An arginine stands among the valines and leucines of a site on Sphingomonas homogentisate 1,2-dioxygenase, addressed here with a 113-residue nanobody. All structures and binding effects are computed predictions, with no experimental measurement behind them.

Target sequence: MLLLALLLGQAVPAPAPQPAPTPAPCTAMAGLPAALAAWTLPGQGSPGDLTRPVVLRSLTPEGQAKLDARPPVKTVADALALLNATPEPAQSGGVARIGFRIDRAGTYGIALDQPGWIEVAPKDGSALTSVAHGHGPECSTIRKIVRFDLQPGLYVLRLSKLTKPQAKVMLVAGE

Starting nanobody: DVQLVESGGGLVQPGGSLRLSCAASESISLFLIMAWYRQGPGEQRELVAVIFSDETTAYADSVKGRFTISRDNAKNMVYLLMSNLRPEDTAVYYCNRGGRPPWGQGTQVTVSS

Predicted starting complex, target first:
């Protein structure tokens, strides 16, 4: 009775390919470069100072134009008129603006949390040409950073083609 | 979505001062207008002071020169400094985004001898 021991001939299936390691979950904003660390602060910047994050309301271009054309607010009656005319946020295609000051010449970035167009102009001047642009760090909420060479002075940041009803921005010093 | 929490009210004698605070659950830089309202007993809610995102302010005539509205974006706070308080300033004070729901619980200010 010759029984060939075929047990040695059983092909052990090659180990199934191990799935690629799942990337580590993002610990959003942890470990940002020092120049971007302020992005995680809960506080808000203010008009004239964007070195902390500011969250801006996205408006339709028509709504922003109405606010820009408003008369000076001197009384509660003036304020009530503006409350009745306050535009709703734009869901897409919106605009936002804020003024800021530069005290020292240098290259500055504008960090933004979404797709959109970033323009910087001197207060009484035309839009400047950017000198660099790119994405924010991996696992951050910074979608893009656009950089400009700025001299000391007053500037206006203008955002357009926004995709959310609000936009988070911050001024970043250095390259 | 936005929660606004008023605090700093209390009982004070005529001529006294109080500072009301408003904490917001979202960035106040989103709000083009922040305002303080008050509602006295049996009265309608009335606008007292407004502050815009550019820090422009305006006041009701009854409080002008005595009340000061301010904002601190870094602390996410709006304030109402009330000076030289009078019995007619007795009301529940509300912080709001320019008359839009929801309203907070408010903070009671009572000016009485």
């Amino acid at each position: 009775m010759l029984l060939l021991a075929l047990l040695l001939g059983q092909a052990v299936p090659a180990p199934a390919p191990q799935p690629a390691p799942t990337p580590a979950p993002c610990t959003a904003m942890a470990g940002l470069p020092a120049a971007l660390a302020a992005w995680t602060l809960p506080g808000q910047g203010s008009p004239g100072d964007l070195t902390r994050p500011v969250v801006l309301r996205s408006l339709t271009p028509e709504g922003q134009a109405k606010l820009d054309a408003r008369p000076p607010v001197k009384t509660v009656a003036d304020a009530l008129a503006l409350l009745n005319a306050t535009p709703e946020p734009a869901q897409s295609g919106g605009v936002a603006r804020i003024g800021f000051r530069i005290d020292r010449a240098g290259t500055y970035g504008i960090a933004l949390d979404q797709p959109g167009w970033i323009e910087v102009a001197p207060k009484d001047g035309s839009a400047l040409t950017s000198v660099a642009h790119g994405h924010g760090p991996e696992c951050s909420t910074i979608r893009k950073i656009v950089r400009f060479d700025l001299q000391p002075g007053l500037y206006v940041l203008r955002l357009s083609k926004l995709t959310k009803p609000q936009a988070k921005v911050m001024l970043v010093a250095g390259e | 979505d936005v929660q606004l929490v008023e605090s700093g009210g209390g009982l004070v004698q005529p001529g006294g001062s109080l500072r009301l605070s408003c904490a917001a659950s979202e960035s106040i830089s989103l709000f083009l207008i922040m305002a303080w309202y008050r509602q006295g007993p049996g009265e309608q809610r009335e606008l007292v002071a407004v502050i815009f995102s550019d820090e422009t302010t305006a006041y009701a005539d009854s409080v002008k020169g005595r009340f000061t509205i301010s904002r601190d974006n870094a602390k996410n706070m709006v304030y109402l400094l009330m000076s030289n308080l009078r019995p007619e300033d007795t009301a529940v004070y509300y912080c709001n985004r320019g008359g839009r729901p929801p309203w907070g619980q408010g903070t009671q200010v009572t000016v009485s001898s």

That arginine, target R57, lies on a strand against binder CDR1. The site also includes a loop at G43–P47 and a hydrophobic helix at V76–N84. Every swap is made in the binder, and each variant is compared with the current lead, initially the starting nanobody.

V50W/Y59M is predicted to weaken binding. In CDR2, V50 originally rests on target A79 and Y59 grazes target V76. The variant cannot be placed reliably. Tryptophan may be too bulky against the helix, but the swaps are not tested separately.

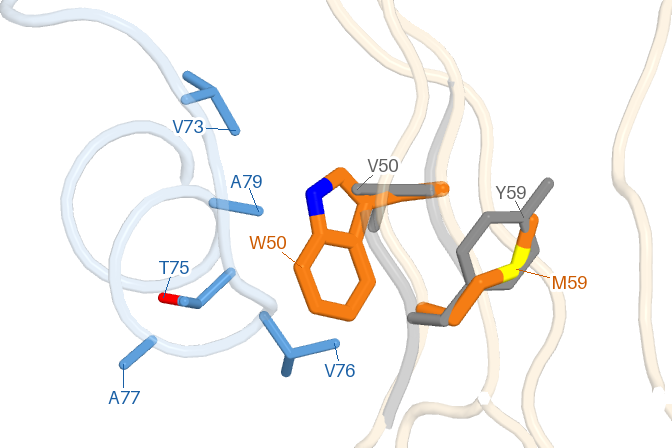
V50W/Y59M overlaid on the earlier pose near target V76 and A79, with old side chains gray, new ones orange and target residues blue. Here and below, any dashes link polar atoms that lie close in one sampled model; the description keeps to bonds found in a majority of the models.

With L32M/A58G, computed binding goes down. Binder L32 had lain against target R57 and L67, and binder A58 against target T75. No dependable pose emerges, though a more flexible methionine and the loss of alanine's methyl group could each loosen packing.

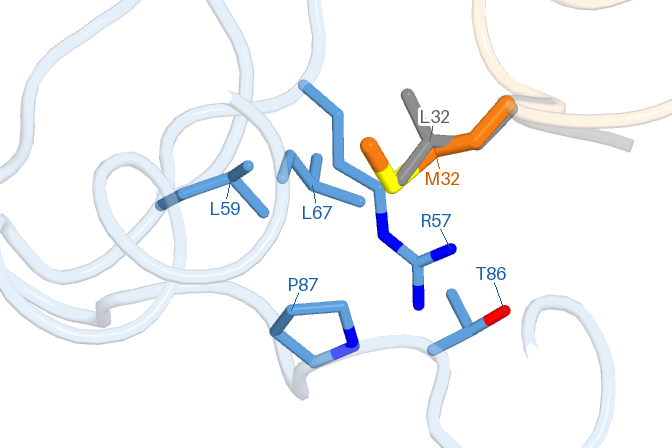
L32M beside target R57 and L67.

I33L/F52L/S53N/A58N is computed to be unfavorable. In the lead, I33 covers target L82 and L83, F52 meets target V73, A79 and L82, S53 skims target P47, and A58 touches target T75. The new arrangement is uncertain, so disturbed hydrophobic packing is only a possible cause.

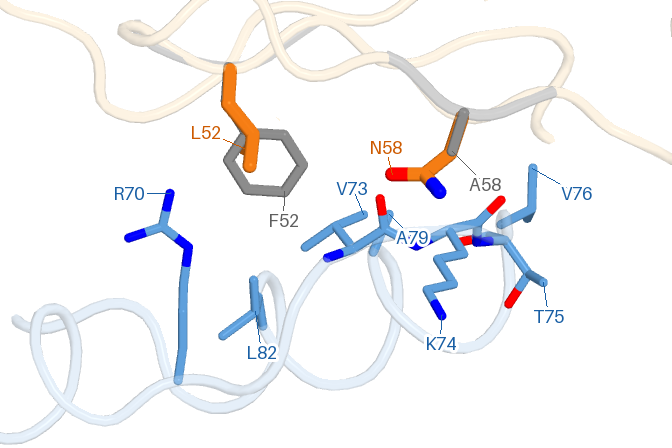
A58N and F52L overlaid on the earlier pose near target V73, T75, A79 and L82.

The modelled interface deteriorates with D54E/G98Y. Beforehand, binder D54 forms a salt bridge with target R70, and G98 in CDR3 just reaches target L83. Glutamate keeps the charge on a longer arm and tyrosine adds bulk, but without a reliable pose the cause stays open.

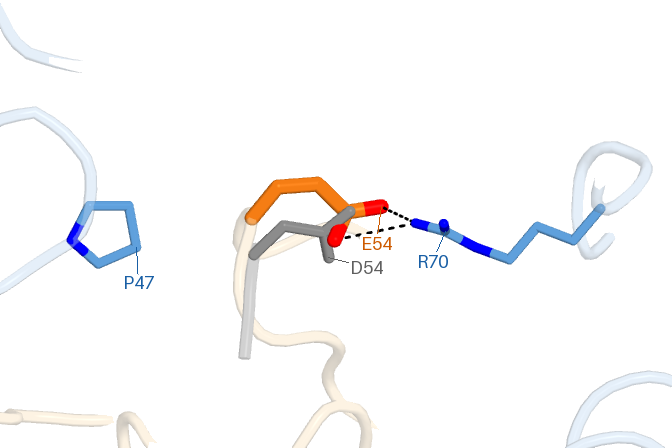
D54E with target P47 and R70.

L30Y/V50L lowers computed binding. Binder L30 had nestled against target V55 and Q166, and binder V50 against target A79. Both replacements are larger and might crowd these surfaces, although the variant's placement is unresolved.

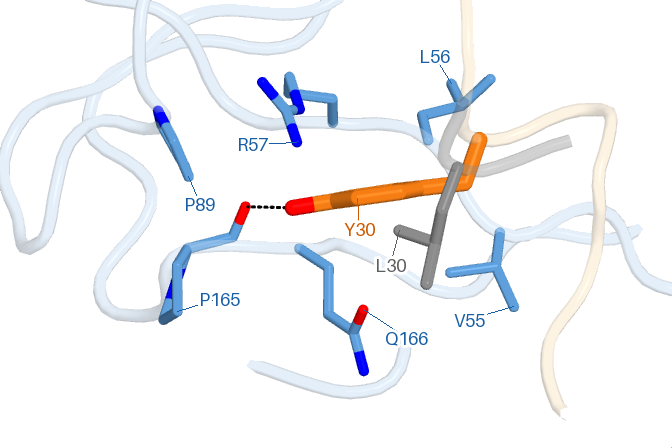
L30Y near target V55, R57, P165 and Q166.

S27N leaves computed binding about level and is not kept. The serine's hydrogen bond to target Q44 gives way to an asparagine that bonds to the target G43 backbone and leans on Q44. Either small polar residue appears to suit this loop.

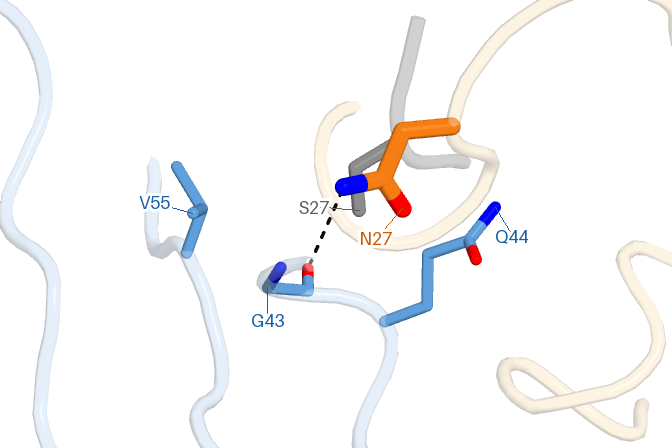
S27N with target G43, Q44 and V55.

L30Y alone is predicted to weaken binding, so the starting nanobody remains the current lead. The variant finds no settled pose. The strand surface at target V55 and Q166 probably accommodates a branched leucine better than a long aromatic side chain with a polar tip.

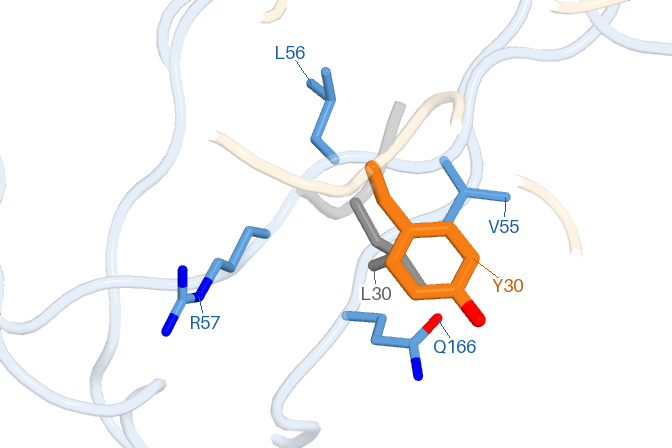
L30Y beside target V55, L56, R57 and Q166.

With S29N/L32I/S53R/A58V, the modelled interface improves greatly, and this variant becomes the current lead. Binder S29 had hydrogen-bonded to the target V55 backbone, whereas N29 bonds to the backbone of target G43 and G45 and rests on V54. An amide is well suited to such exposed peptide groups. Binder I32 retains the contact with target L67 but not R57.

In CDR2, R53 lies against target P47, which serine only skimmed, and V58 spreads across target V73, K74, T75 and V76. The salt bridge from binder D54 to target R70 is lost, as is the contact of binder F52 with target A79. Fuller packing may outweigh these losses, but this variant alone credits no single swap.

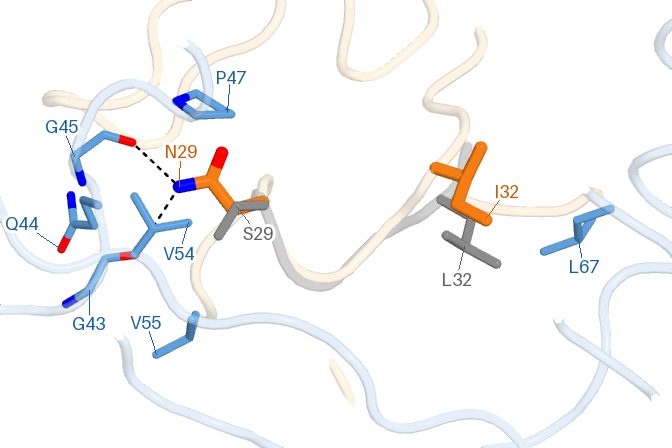
S29N and L32I with target G43, G45, V54 and L67.

G99V is computed to be favorable and is carried forward. The CDR3 glycine had no lasting contact, while valine settles on target L83 and N84, probably burying more of the helix end.

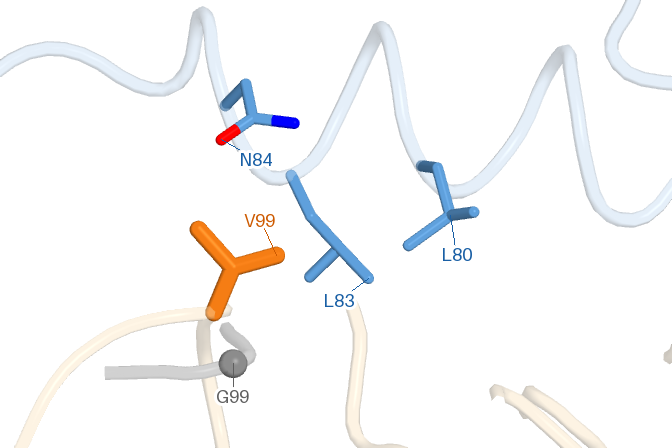
G99V with target L80, L83 and N84.

F31Y makes little predicted difference and is set aside. Either CDR1 ring only brushes target R57, so the hydroxyl seems to have little to do. A hydrogen bond appears between binder R53 and the target R97 backbone without evident benefit.

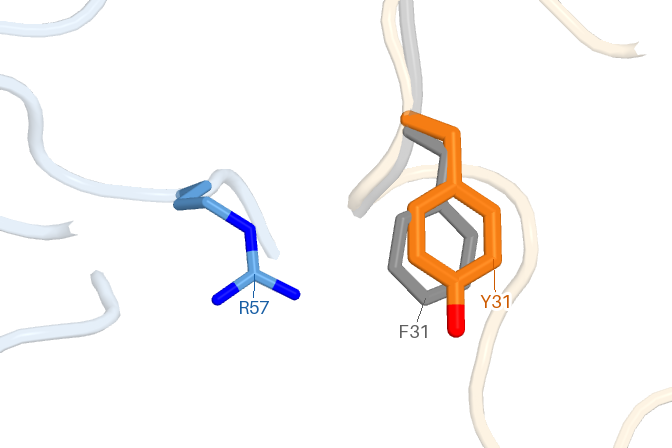
F31Y near target R57.

Computed binding goes up with Y59N/G98H, and both swaps join the current lead. As before, position 59 makes only glancing contact with target V76, and position 98 with target L83, so their own contacts do not explain the gain. The effect may be indirect: binder A35 now meets target L83, and binder R53 and R100 bond to the backbones of target R97 and N84, respectively.

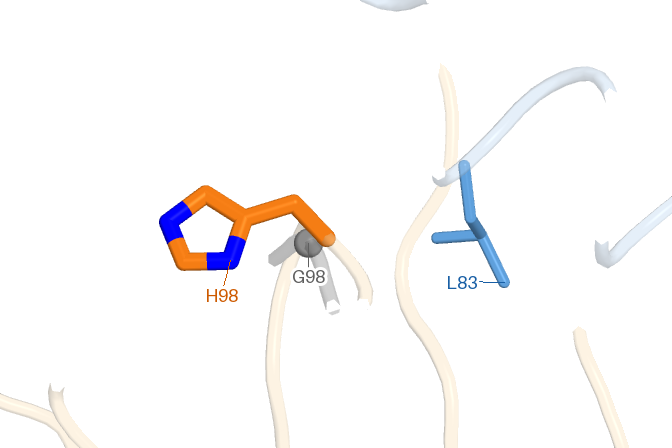
G98H near target L83.

V50A/R53N makes the modelled interface deteriorate. Alanine scarcely reaches target A79, where valine had packed. Asparagine largely withdraws from target P47 and lacks arginine's bond to the target R97 backbone. Shorter reach at either position could be responsible.

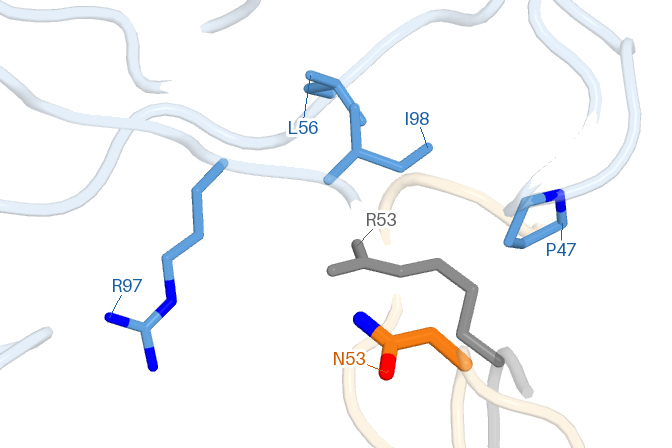
R53N with target P47, L56, R97 and I98.

Predicted binding holds about steady with V99T/R100K, and the lead is unchanged. Threonine, shaped much like valine, preserves packing on target L83 and N84 and adds a hydrogen bond to N84. Lysine loses arginine's bond to that residue's backbone, so the effects may cancel.

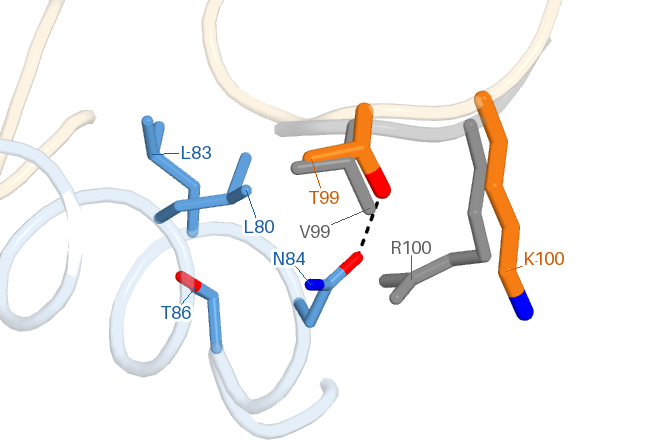
V99T/R100K with target L80, L83, N84 and T86.

S27T/N29K/F52W/R100P is computed to be strongly unfavorable. The nanobody adopts a different pose, without the bonds from binder positions 27 and 29 to the target's G43–G45 backbone. Binder K29 instead pairs with target D124, W52 shifts toward target P71–V73, and P100 has no stable partner. The rearrangement cannot be assigned to one swap.

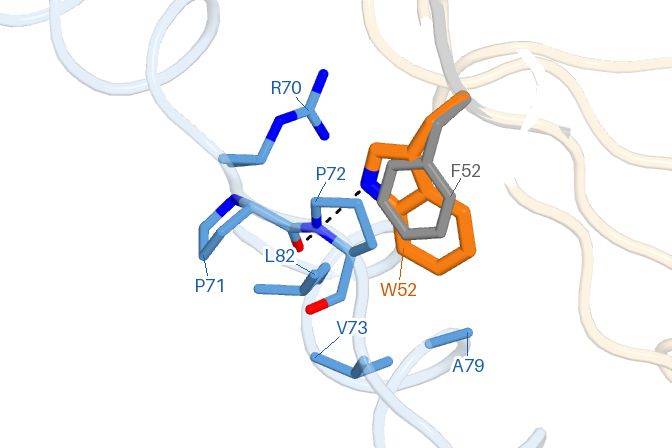
F52W near target P71, P72 and V73, with the old binder overlaid on the new pose.

Computed binding goes down sharply with V58A. Valine had covered target V73 through V76, whereas alanine holds no persistent contact. This single reversion indicates that the lead depends on V58, probably because its branched side chain fills the space where the target loop enters the helix.

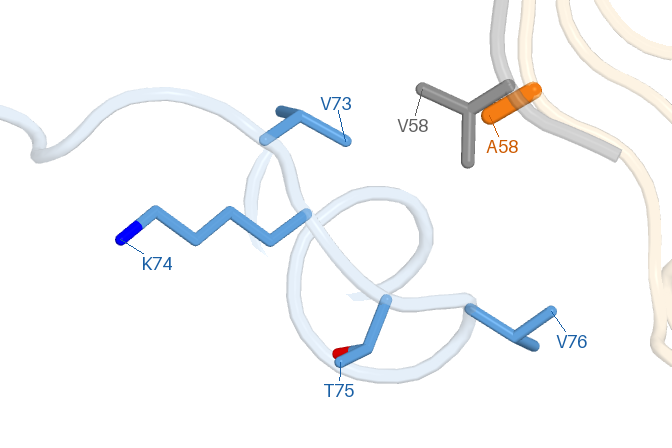
V58A with target V73, K74, T75 and V76.

N29P is predicted to weaken binding greatly. The hydrogen bonds to target G43 and G45 vanish, and proline takes over the target V55–R57 and Q166 surface, while binder L30 moves toward target P47 and V54. Proline cannot donate a hydrogen bond and restricts the backbone, and either property could displace CDR1.

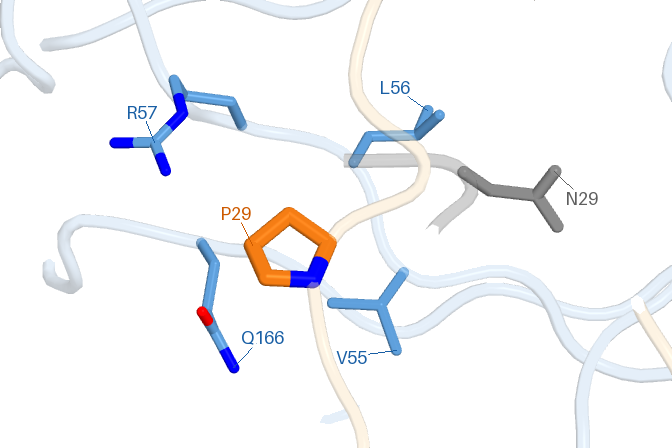
N29P near target V55, L56, R57 and Q166, with the old binder overlaid on the new pose.

The best design overall carries S29N/L32I/S53R/A58V/Y59N/G98H/G99V. Its interface is modelled with confidence, and its predicted binding is far stronger than that of the start.

Final sequence: DVQLVESGGGLVQPGGSLRLSCAASESINLFIIMAWYRQGPGEQRELVAVIFRDETTVNADSVKGRFTISRDNAKNMVYLLMSNLRPEDTAVYYCNRHVRPPWGQGTQVTVSS

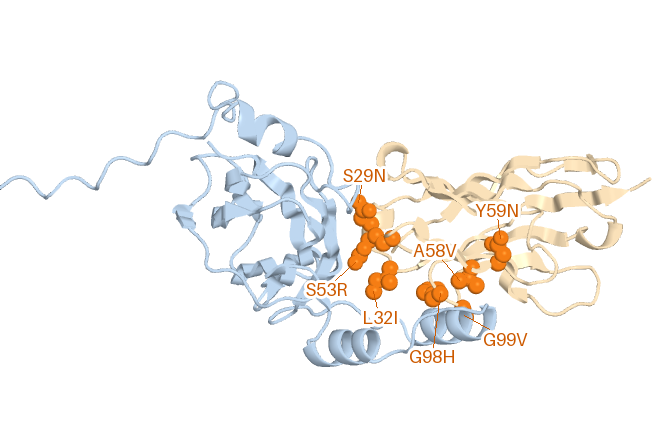
The final complex, with the target pale blue, the binder pale orange and side chains that differ from the start as orange spheres.

Against this target, the predictions favor polar contacts to the glycine-containing loop and moderately sized hydrophobic groups along the strand and helix. Single swaps give the clearest support for binder V58 at the helix entrance, V99 at target L83 and N84, L30 on the strand, and N29 at the loop backbone. Threonine may also serve at position 99. Binder I33, A35, L47, V50 and F52 complete the hydrophobic face, while the long R53 reaches target P47, although their individual contributions are not isolated. Binder positions 27 and 31 tolerate the conservative swaps tried.

The predictions disfavor proline at binder position 29, tyrosine at 30 and shrinking the valine at 58. Enlarging or shrinking V50, or replacing F52, also accompanies weaker computed binding, though only ever alongside other swaps.